The target was a protease inhibitor I42 family protein from Micrococcaceae (the sequence may be one domain of it). Its site was a face of beta strands, bordered by a short helical turn and loops, and the binder was a 119-residue nanobody.

Target sequence: MINVVAGEMFTVDFRATPSTGYQWSVTGIPDAVELVENRFVPDGPAADPAPRAGAGGTHTFTFLANHNGRIVLHFELKRVWEETGIDHRDVAVTIG

Starting nanobody: QVQLVESGGGLVQAGGSLRLSCTASGRTSSNLDMAWFRQAPGKEREFLATVLWIGDSTYYMDSVKGRFTISRDKGKNTVYLQMDSLKPEDTAVYYCTAAFVGGNKFTYWGQGTQVTVSS

Folding the sequences together gives this model.
Amino acid sequence: MINVVAGEMFTVDFRATPSTGYQWSVTGIPDAVELVENRFVPDGPAADPAPRAGAGGTHTFTFLANHNGRIVLHFELKRVWEETGIDHRDVAVTIG
Amino acid sequence: QVQLVESGGGLVQAGGSLRLSCTASGRTSSNLDMAWFRQAPGKEREFLATVLWIGDSTYYMDSVKGRFTISRDKGKNTVYLQMDSLKPEDTAVYYCTAAFVGGNKFTYWGQGTQVTVSS
């Protein structure tokens, strides 16, 4: 459950392992919010030259809350070239 | 919106090589996962290979692994498909596709480029 005031930004974080091809995605974004950024921050130092099998990090989705209301954001863990995901998450957000 | 334009298709003899290019333009974010699909006459579209924005990770279907190589020049917003050891069964229209990172499917598609491999 996320509580936010209209006009403010909020984030949703997921663990990610990009080498597997599975990435979190968001679908059906309601008009009350806007996805303004998504980015991936790898674990460990950014300058680490050694490749690591299964290297992970944090995928952060940043939203702007535009309007008061209560919404649910639907996230799915899938490979973008495949139709079916392997996991899902719903995140309730109250704006106002 | 993102516009995708493919080039490099044509007629080639079996065993030969072609390199396809696809350039993304328009109101592009720099965060695109890009891929190649193909569609032979009477068949469904077939995913071939992708290069993901995060980590520049690449993935290939078994049918083309070892023969096709996907690569990307982020500075030119261009993805390439190097196709070696071509077979007549590779004959198809090849499509460049893209998805924003965080999107759940490839939503942008090029017009396609014909590849014909003769015996």

All structures and binding outcomes here were computed, not measured. Numbering runs sequentially along each chain and follows no antibody scheme.

In the starting model, the nanobody's Phe47, Thr50, Leu52, Tyr59 and Phe106 gathered around target Trp81. Binder Asp33 hydrogen bonded to target Gln23, while CDR3 ran along the strands. Each variant was compared with the template, meaning the best design up to that point.

Versus the starting design, L52M+F106L was predicted to be the stronger binder. In CDR2, Leu52 had rested against target Trp81, whereas the flexible Met52 reached target Gly21 and Gln23. In CDR3, Leu106 kept the phenylalanine's contacts with target Val80 and Trp81. Binder Phe37 also met Trp81, Ser57 met target Pro18, and Tyr59 gained a hydrogen bond to target Arg79. The pair may have let the surfaces settle together more closely, though neither replacement could be credited alone. This became the template.

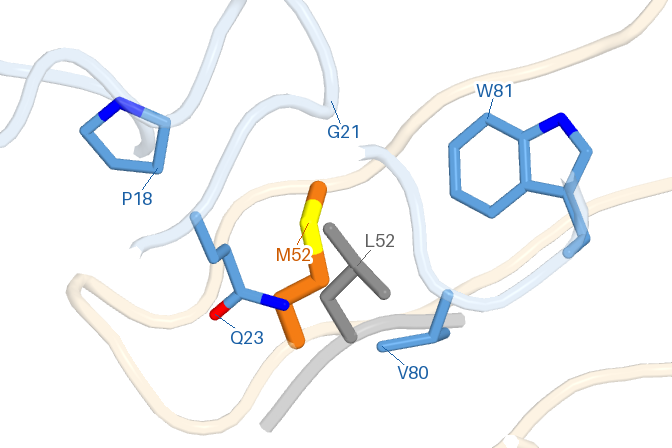
L52M near target Gly21, Gln23 and Trp81, with the old side chain gray, the new one orange and target residues blue. Here and below, any dashes link polar atoms that lie close in one sampled model; the text counts only contacts that most of the models share.

For predicted binding, S57V+G102S was detrimental. Val57 in CDR2 touched target Pro18 just as serine had. In CDR3, Gly102 had made a backbone-to-backbone hydrogen bond with target Val26, but Ser102 here only grazed Val26, Thr27 and Ile29. Losing that bond was a plausible cost, although the valine could also have contributed.

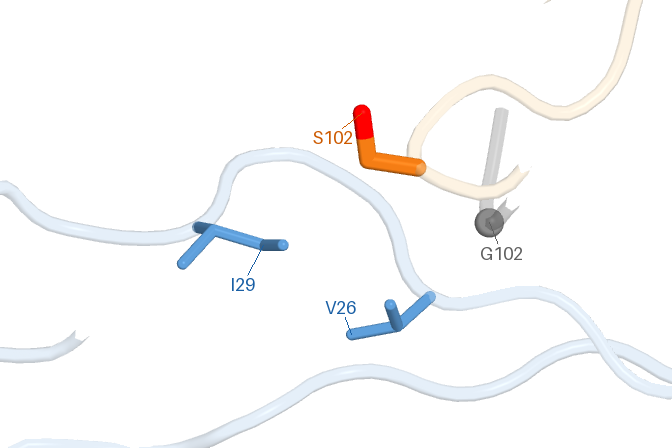
G102S beside target Val26 and Ile29, with the old binder laid onto the new pose.

With W53Y+G103S installed, the nanobody was expected to be a far inferior binder. Trp53 in CDR2 had lain against target Asn38, Arg39 and Phe40, while Gly103 in CDR3 had skimmed target Ser25 and Val80. The variant could not be placed reliably on the target, so there were no new contacts to show whether the smaller ring or the added serine side chain was responsible.

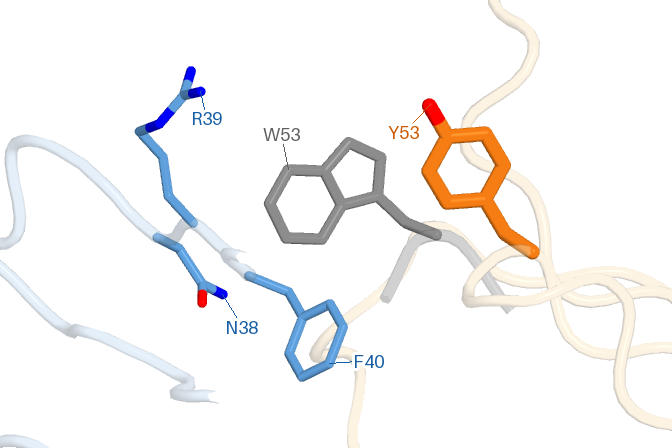
W53Y with target Asn38, Arg39 and Phe40.

Against the template, F100G+G102S was probably the weaker binder. Position 100 in CDR3 had no lasting target contact as either residue. Ser102 again lacked the backbone bond to target Val26 and only brushed Ser25. Glycine allows a backbone much more freedom than phenylalanine, so Gly100 may have loosened the loop, but its effect could not be separated from the serine's.

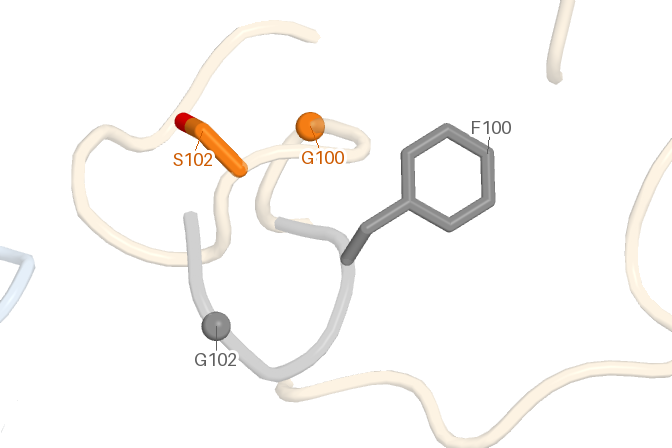
F100G+G102S, with the old binder laid onto the new pose and no target residue close enough to draw.

I54V+Y59F was strongly detrimental to modelled binding. Both positions lie in CDR2. Ile54 had nestled among target Pro18, Gln23, Phe40 and His59, and Tyr59 had contacted target Thr20, Arg79 and Trp81, hydrogen bonding to Arg79. No dependable complex emerged. Valine is one carbon shorter and phenylalanine lacks the hydroxyl, so poorer filling, a lost polar contact or both could have been to blame.

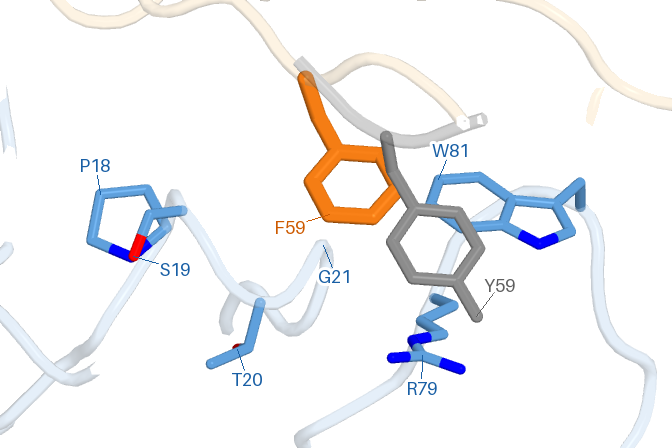
Y59F among target Pro18, Ser19, Thr20, Gly21, Arg79 and Trp81.

Carrying G55T+L106V, the nanobody was predicted to bind far less well. Gly55 in CDR2 had just reached target Phe40, and Leu106 had covered target Val80 and Trp81. The new binding arrangement was too uncertain to read. Both incoming residues branch at the beta carbon, which restricts the backbone, and valine may also have been too short for the hydrophobic patch.

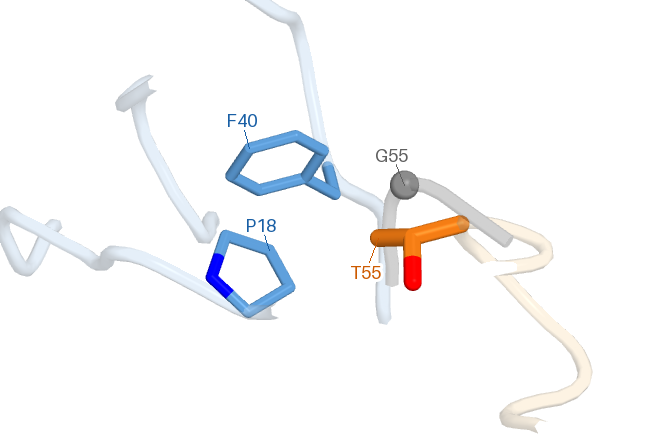
G55T next to target Pro18 and Phe40.

Compared with the template, T50E+S57L was probably a much weaker binder. In CDR2, Thr50 had sat against target Trp81 and Ser57 against target Pro18, and the variant found no convincing position on the target. Burying a glutamate beside the tryptophan would be expected to be costly, since the charge must shed water, though the bulkier Leu57 was another suspect.

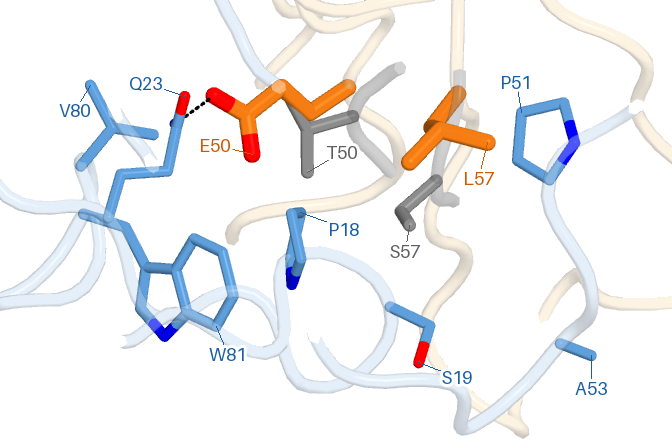
T50E+S57L with target Pro18, Ser19, Val80 and Trp81.

For binding to the target, I54H+T58S was computed to be highly detrimental. It removed the isoleucine lodged among target Pro18, Gln23, Phe40 and His59, and trimmed a CDR2 threonine that had only glanced off target Ser19. No trustworthy contacts could be assigned afterward. The flat, polar histidine seemed the likelier cause, given how much more contact position 54 had made.

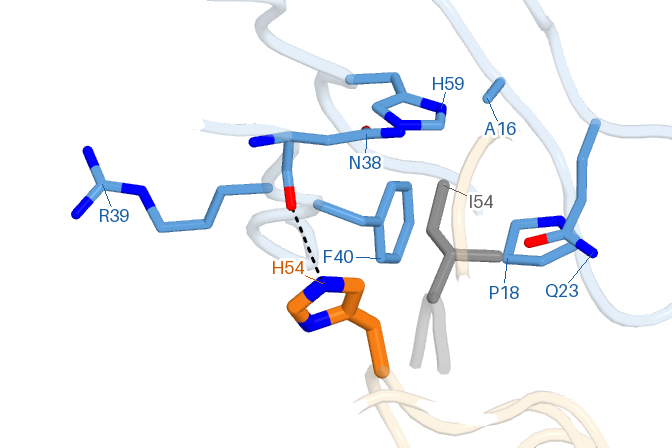
I54H surrounded by target Pro18, Gln23, Phe40 and His59.

With N31L+G55F installed, the nanobody was expected to be a roughly equivalent binder. Asn31 in CDR1 had made no regular contact, and Leu31 only brushed target Asn38. Phe55 went well beyond glycine's light touch on target Phe40, also reaching Ala16, Pro18, Gln23 and His59. The binder shifted, however. Its Ile54 gained target Asn38 and Arg39 and its Asp33 gained Val80, but Ile54 and Ser57 left Pro18, and Asn104 left target Thr27. Gains and losses apparently cancelled, and the template stayed L52M+F106L.

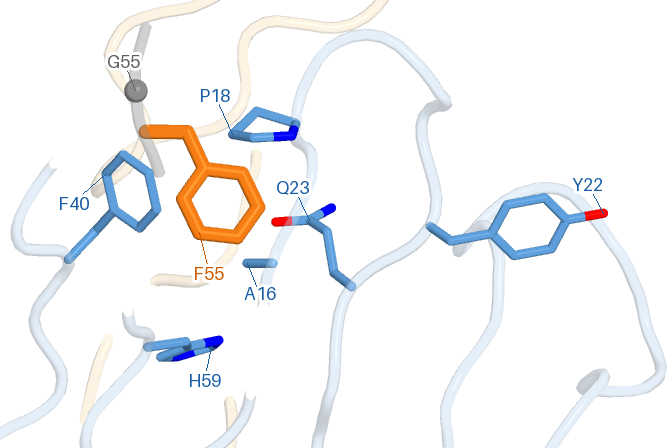
G55F with target Ala16, Pro18, Gln23, Phe40 and His59.

Versus the template, S57T+L106A was likely the weaker binder. Thr57 preserved the contact with target Pro18, but Ala106 no longer held target Val80 or Trp81. Binder Phe37 lost Trp81 too, Asn104 lost target Thr27, and the backbone bond to target Val26 passed from Gly102 to Gly103. This suggested that leucine's bulk had helped seat CDR3.

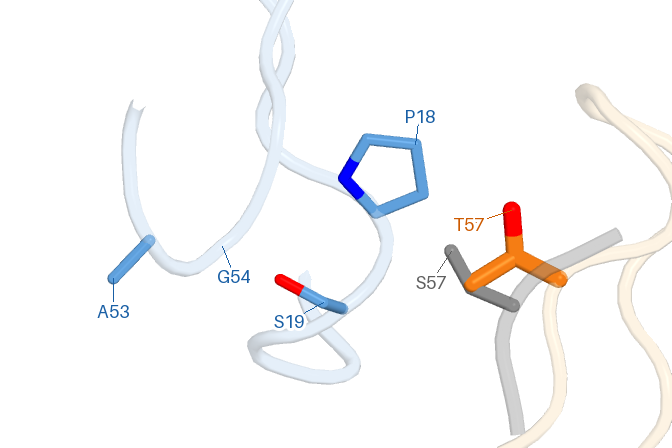
S57T beside target Pro18 and Ser19.

W53M+N104S was detrimental to predicted binding. Met53 kept none of the tryptophan's steady contacts with target Asn38, Arg39 and Phe40. In CDR3, Ser104 retained the hydrogen bond from its backbone to target Lys78 but lost the asparagine's contact with Thr27. Both positions gave up contact, and the cost could not be assigned to either.

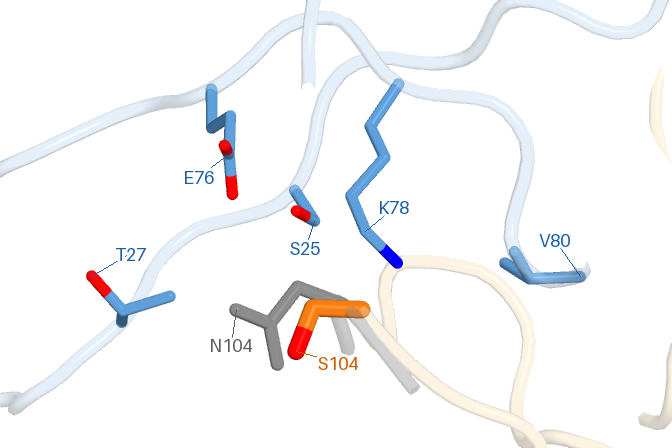
N104S near target Ser25, Thr27, Glu76 and Lys78.

With W53Y+S57D, the nanobody was modelled as a far inferior binder. The template had used these positions to touch target Asn38, Arg39, Phe40 and Pro18, while the variant had no well-defined placement. Aspartate may have been a poor neighbor for the nonpolar proline, but Tyr53 had now appeared in two large setbacks, each time with a different partner.

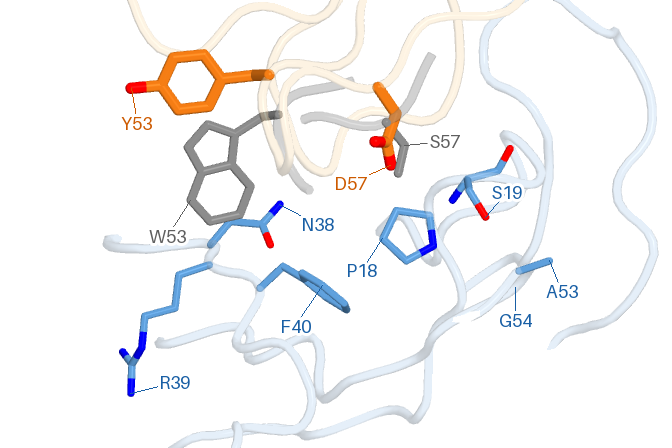
W53Y+S57D with target Pro18, Ser19, Asn38, Arg39 and Phe40.

Relative to the template, N104E+K105E was probably much the weaker binder. Asn104 had touched target Thr27 and bonded to Lys78 through its backbone, while its CDR3 neighbor Lys105 had skimmed target Val80. The model could not settle on a complex. Two added negative charges might have been repelled by nearby target Glu76, although no contact confirmed this.

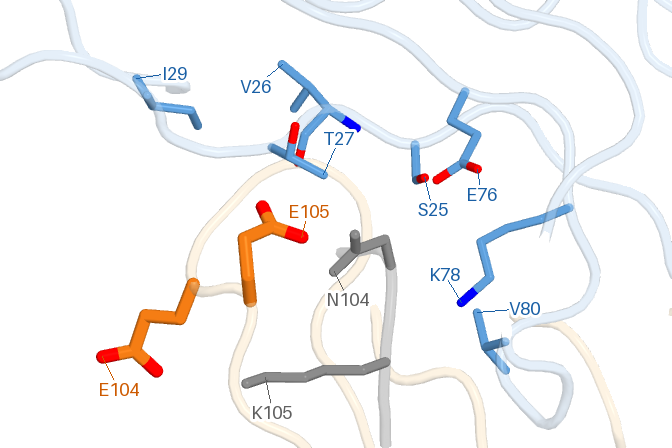
N104E+K105E near target Thr27, Glu76, Lys78 and Val80, with the variant laid onto the earlier design's pose.

For computed binding, I54T+D56R was severely detrimental. Asp56 in CDR2 had made no persistent target contact, whereas Ile54 had filled the space by target Pro18, Gln23, Phe40 and His59. Again the binding geometry was unresolved. The charge reversal may have mattered, but valine, histidine and threonine at 54 had now all accompanied large drops, suggesting a need for isoleucine's size and nonpolar surface.

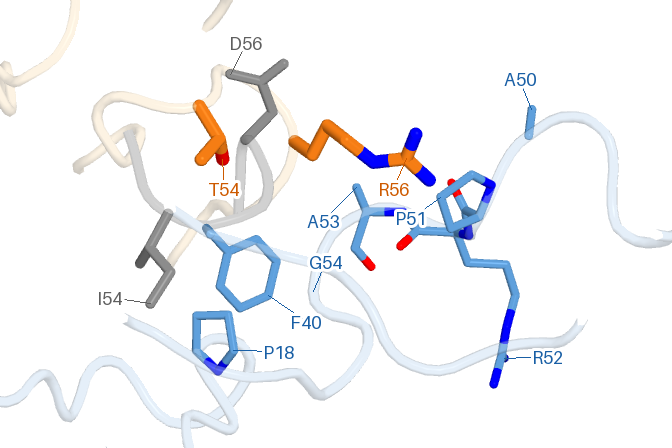
I54T+D56R near target Pro18, Phe40 and Arg52, with the variant laid onto the earlier design's pose.

With T50I+G102S installed, the nanobody was predicted to be a superior binder. Ile50 kept threonine's contact with target Trp81 while offering a larger, wholly nonpolar side chain. Ser102 this time preserved the backbone bond to target Val26, so serine was compatible with that bond in the right setting. Since G102S had appeared in two weaker variants, Ile50 was the likelier source of the gain, though it was never tested alone. Both replacements joined the template.

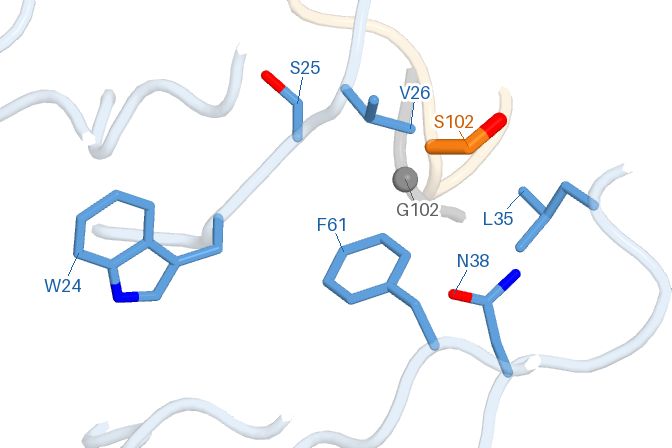
G102S with target Trp24, Ser25, Val26 and Asn38.

Versus this updated template, W53P+G103A was probably the stronger binder. Trp53 had been touching target Asn38 and Arg39, Pro53 made no steady contact, and binder Ile54 lost target Gln23. Ala103 skimmed target Ser25 and Val80 as glycine had. The contacts did not explain the gain. Proline and alanine both limit backbone freedom and may have steadied their loops, a benefit the earlier replacements at these positions might not have supplied. Both were kept.

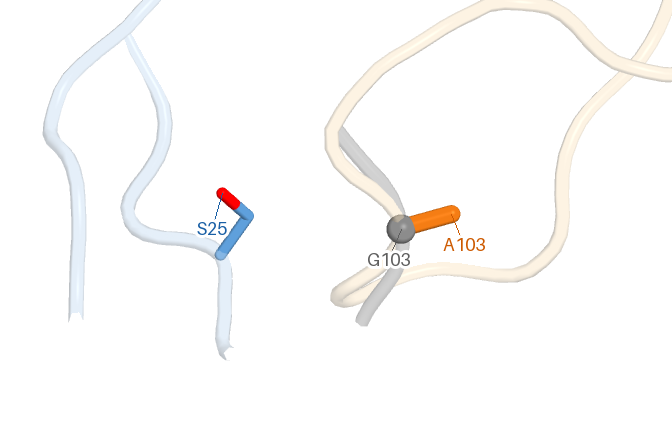
G103A beside target Ser25.

The best design overall was T50I+L52M+W53P+G102S+G103A+F106L. It was predicted to bind far better than the starting nanobody, with a confidently modelled interface.

Final sequence: QVQLVESGGGLVQAGGSLRLSCTASGRTSSNLDMAWFRQAPGKEREFLAIVMPIGDSTYYMDSVKGRFTISRDKGKNTVYLQMDSLKPEDTAVYYCTAAFVSANKLTYWGQGTQVTVSS

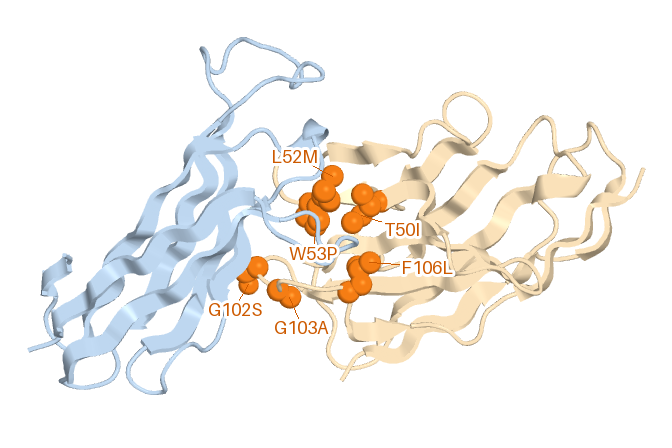
The whole final complex, with the target pale blue, the binder pale orange and side chains that differ from the start as orange spheres.

Taken together, the predictions favored a hydrophobic enclosure for target Trp81, built from binder Phe37, Phe47, Ile50, Tyr59 and Leu106, with Leu106 also covering target Val80. Beside it, they favored Met52 over target Gly21 and Gln23, and Ile54 against target Asn38, Phe40 and His59. The preferred polar contacts were binder Asp33 to target Gln23, Tyr59 to Arg79, and backbone bonds from binder positions 102, 104 and 106 to target Val26, Lys78 and Val80. A small serine at 57 suited target Pro18, and position 53 did not need a large aromatic contact.

Because replacements always came in pairs, the warnings were less certain individually. The predictions argued against charge at 50 or 57, a smaller or more polar residue at 54, tyrosine at 53, loss of the Tyr59 hydroxyl, anything shorter than leucine at 106, and paired glutamates at 104 and 105.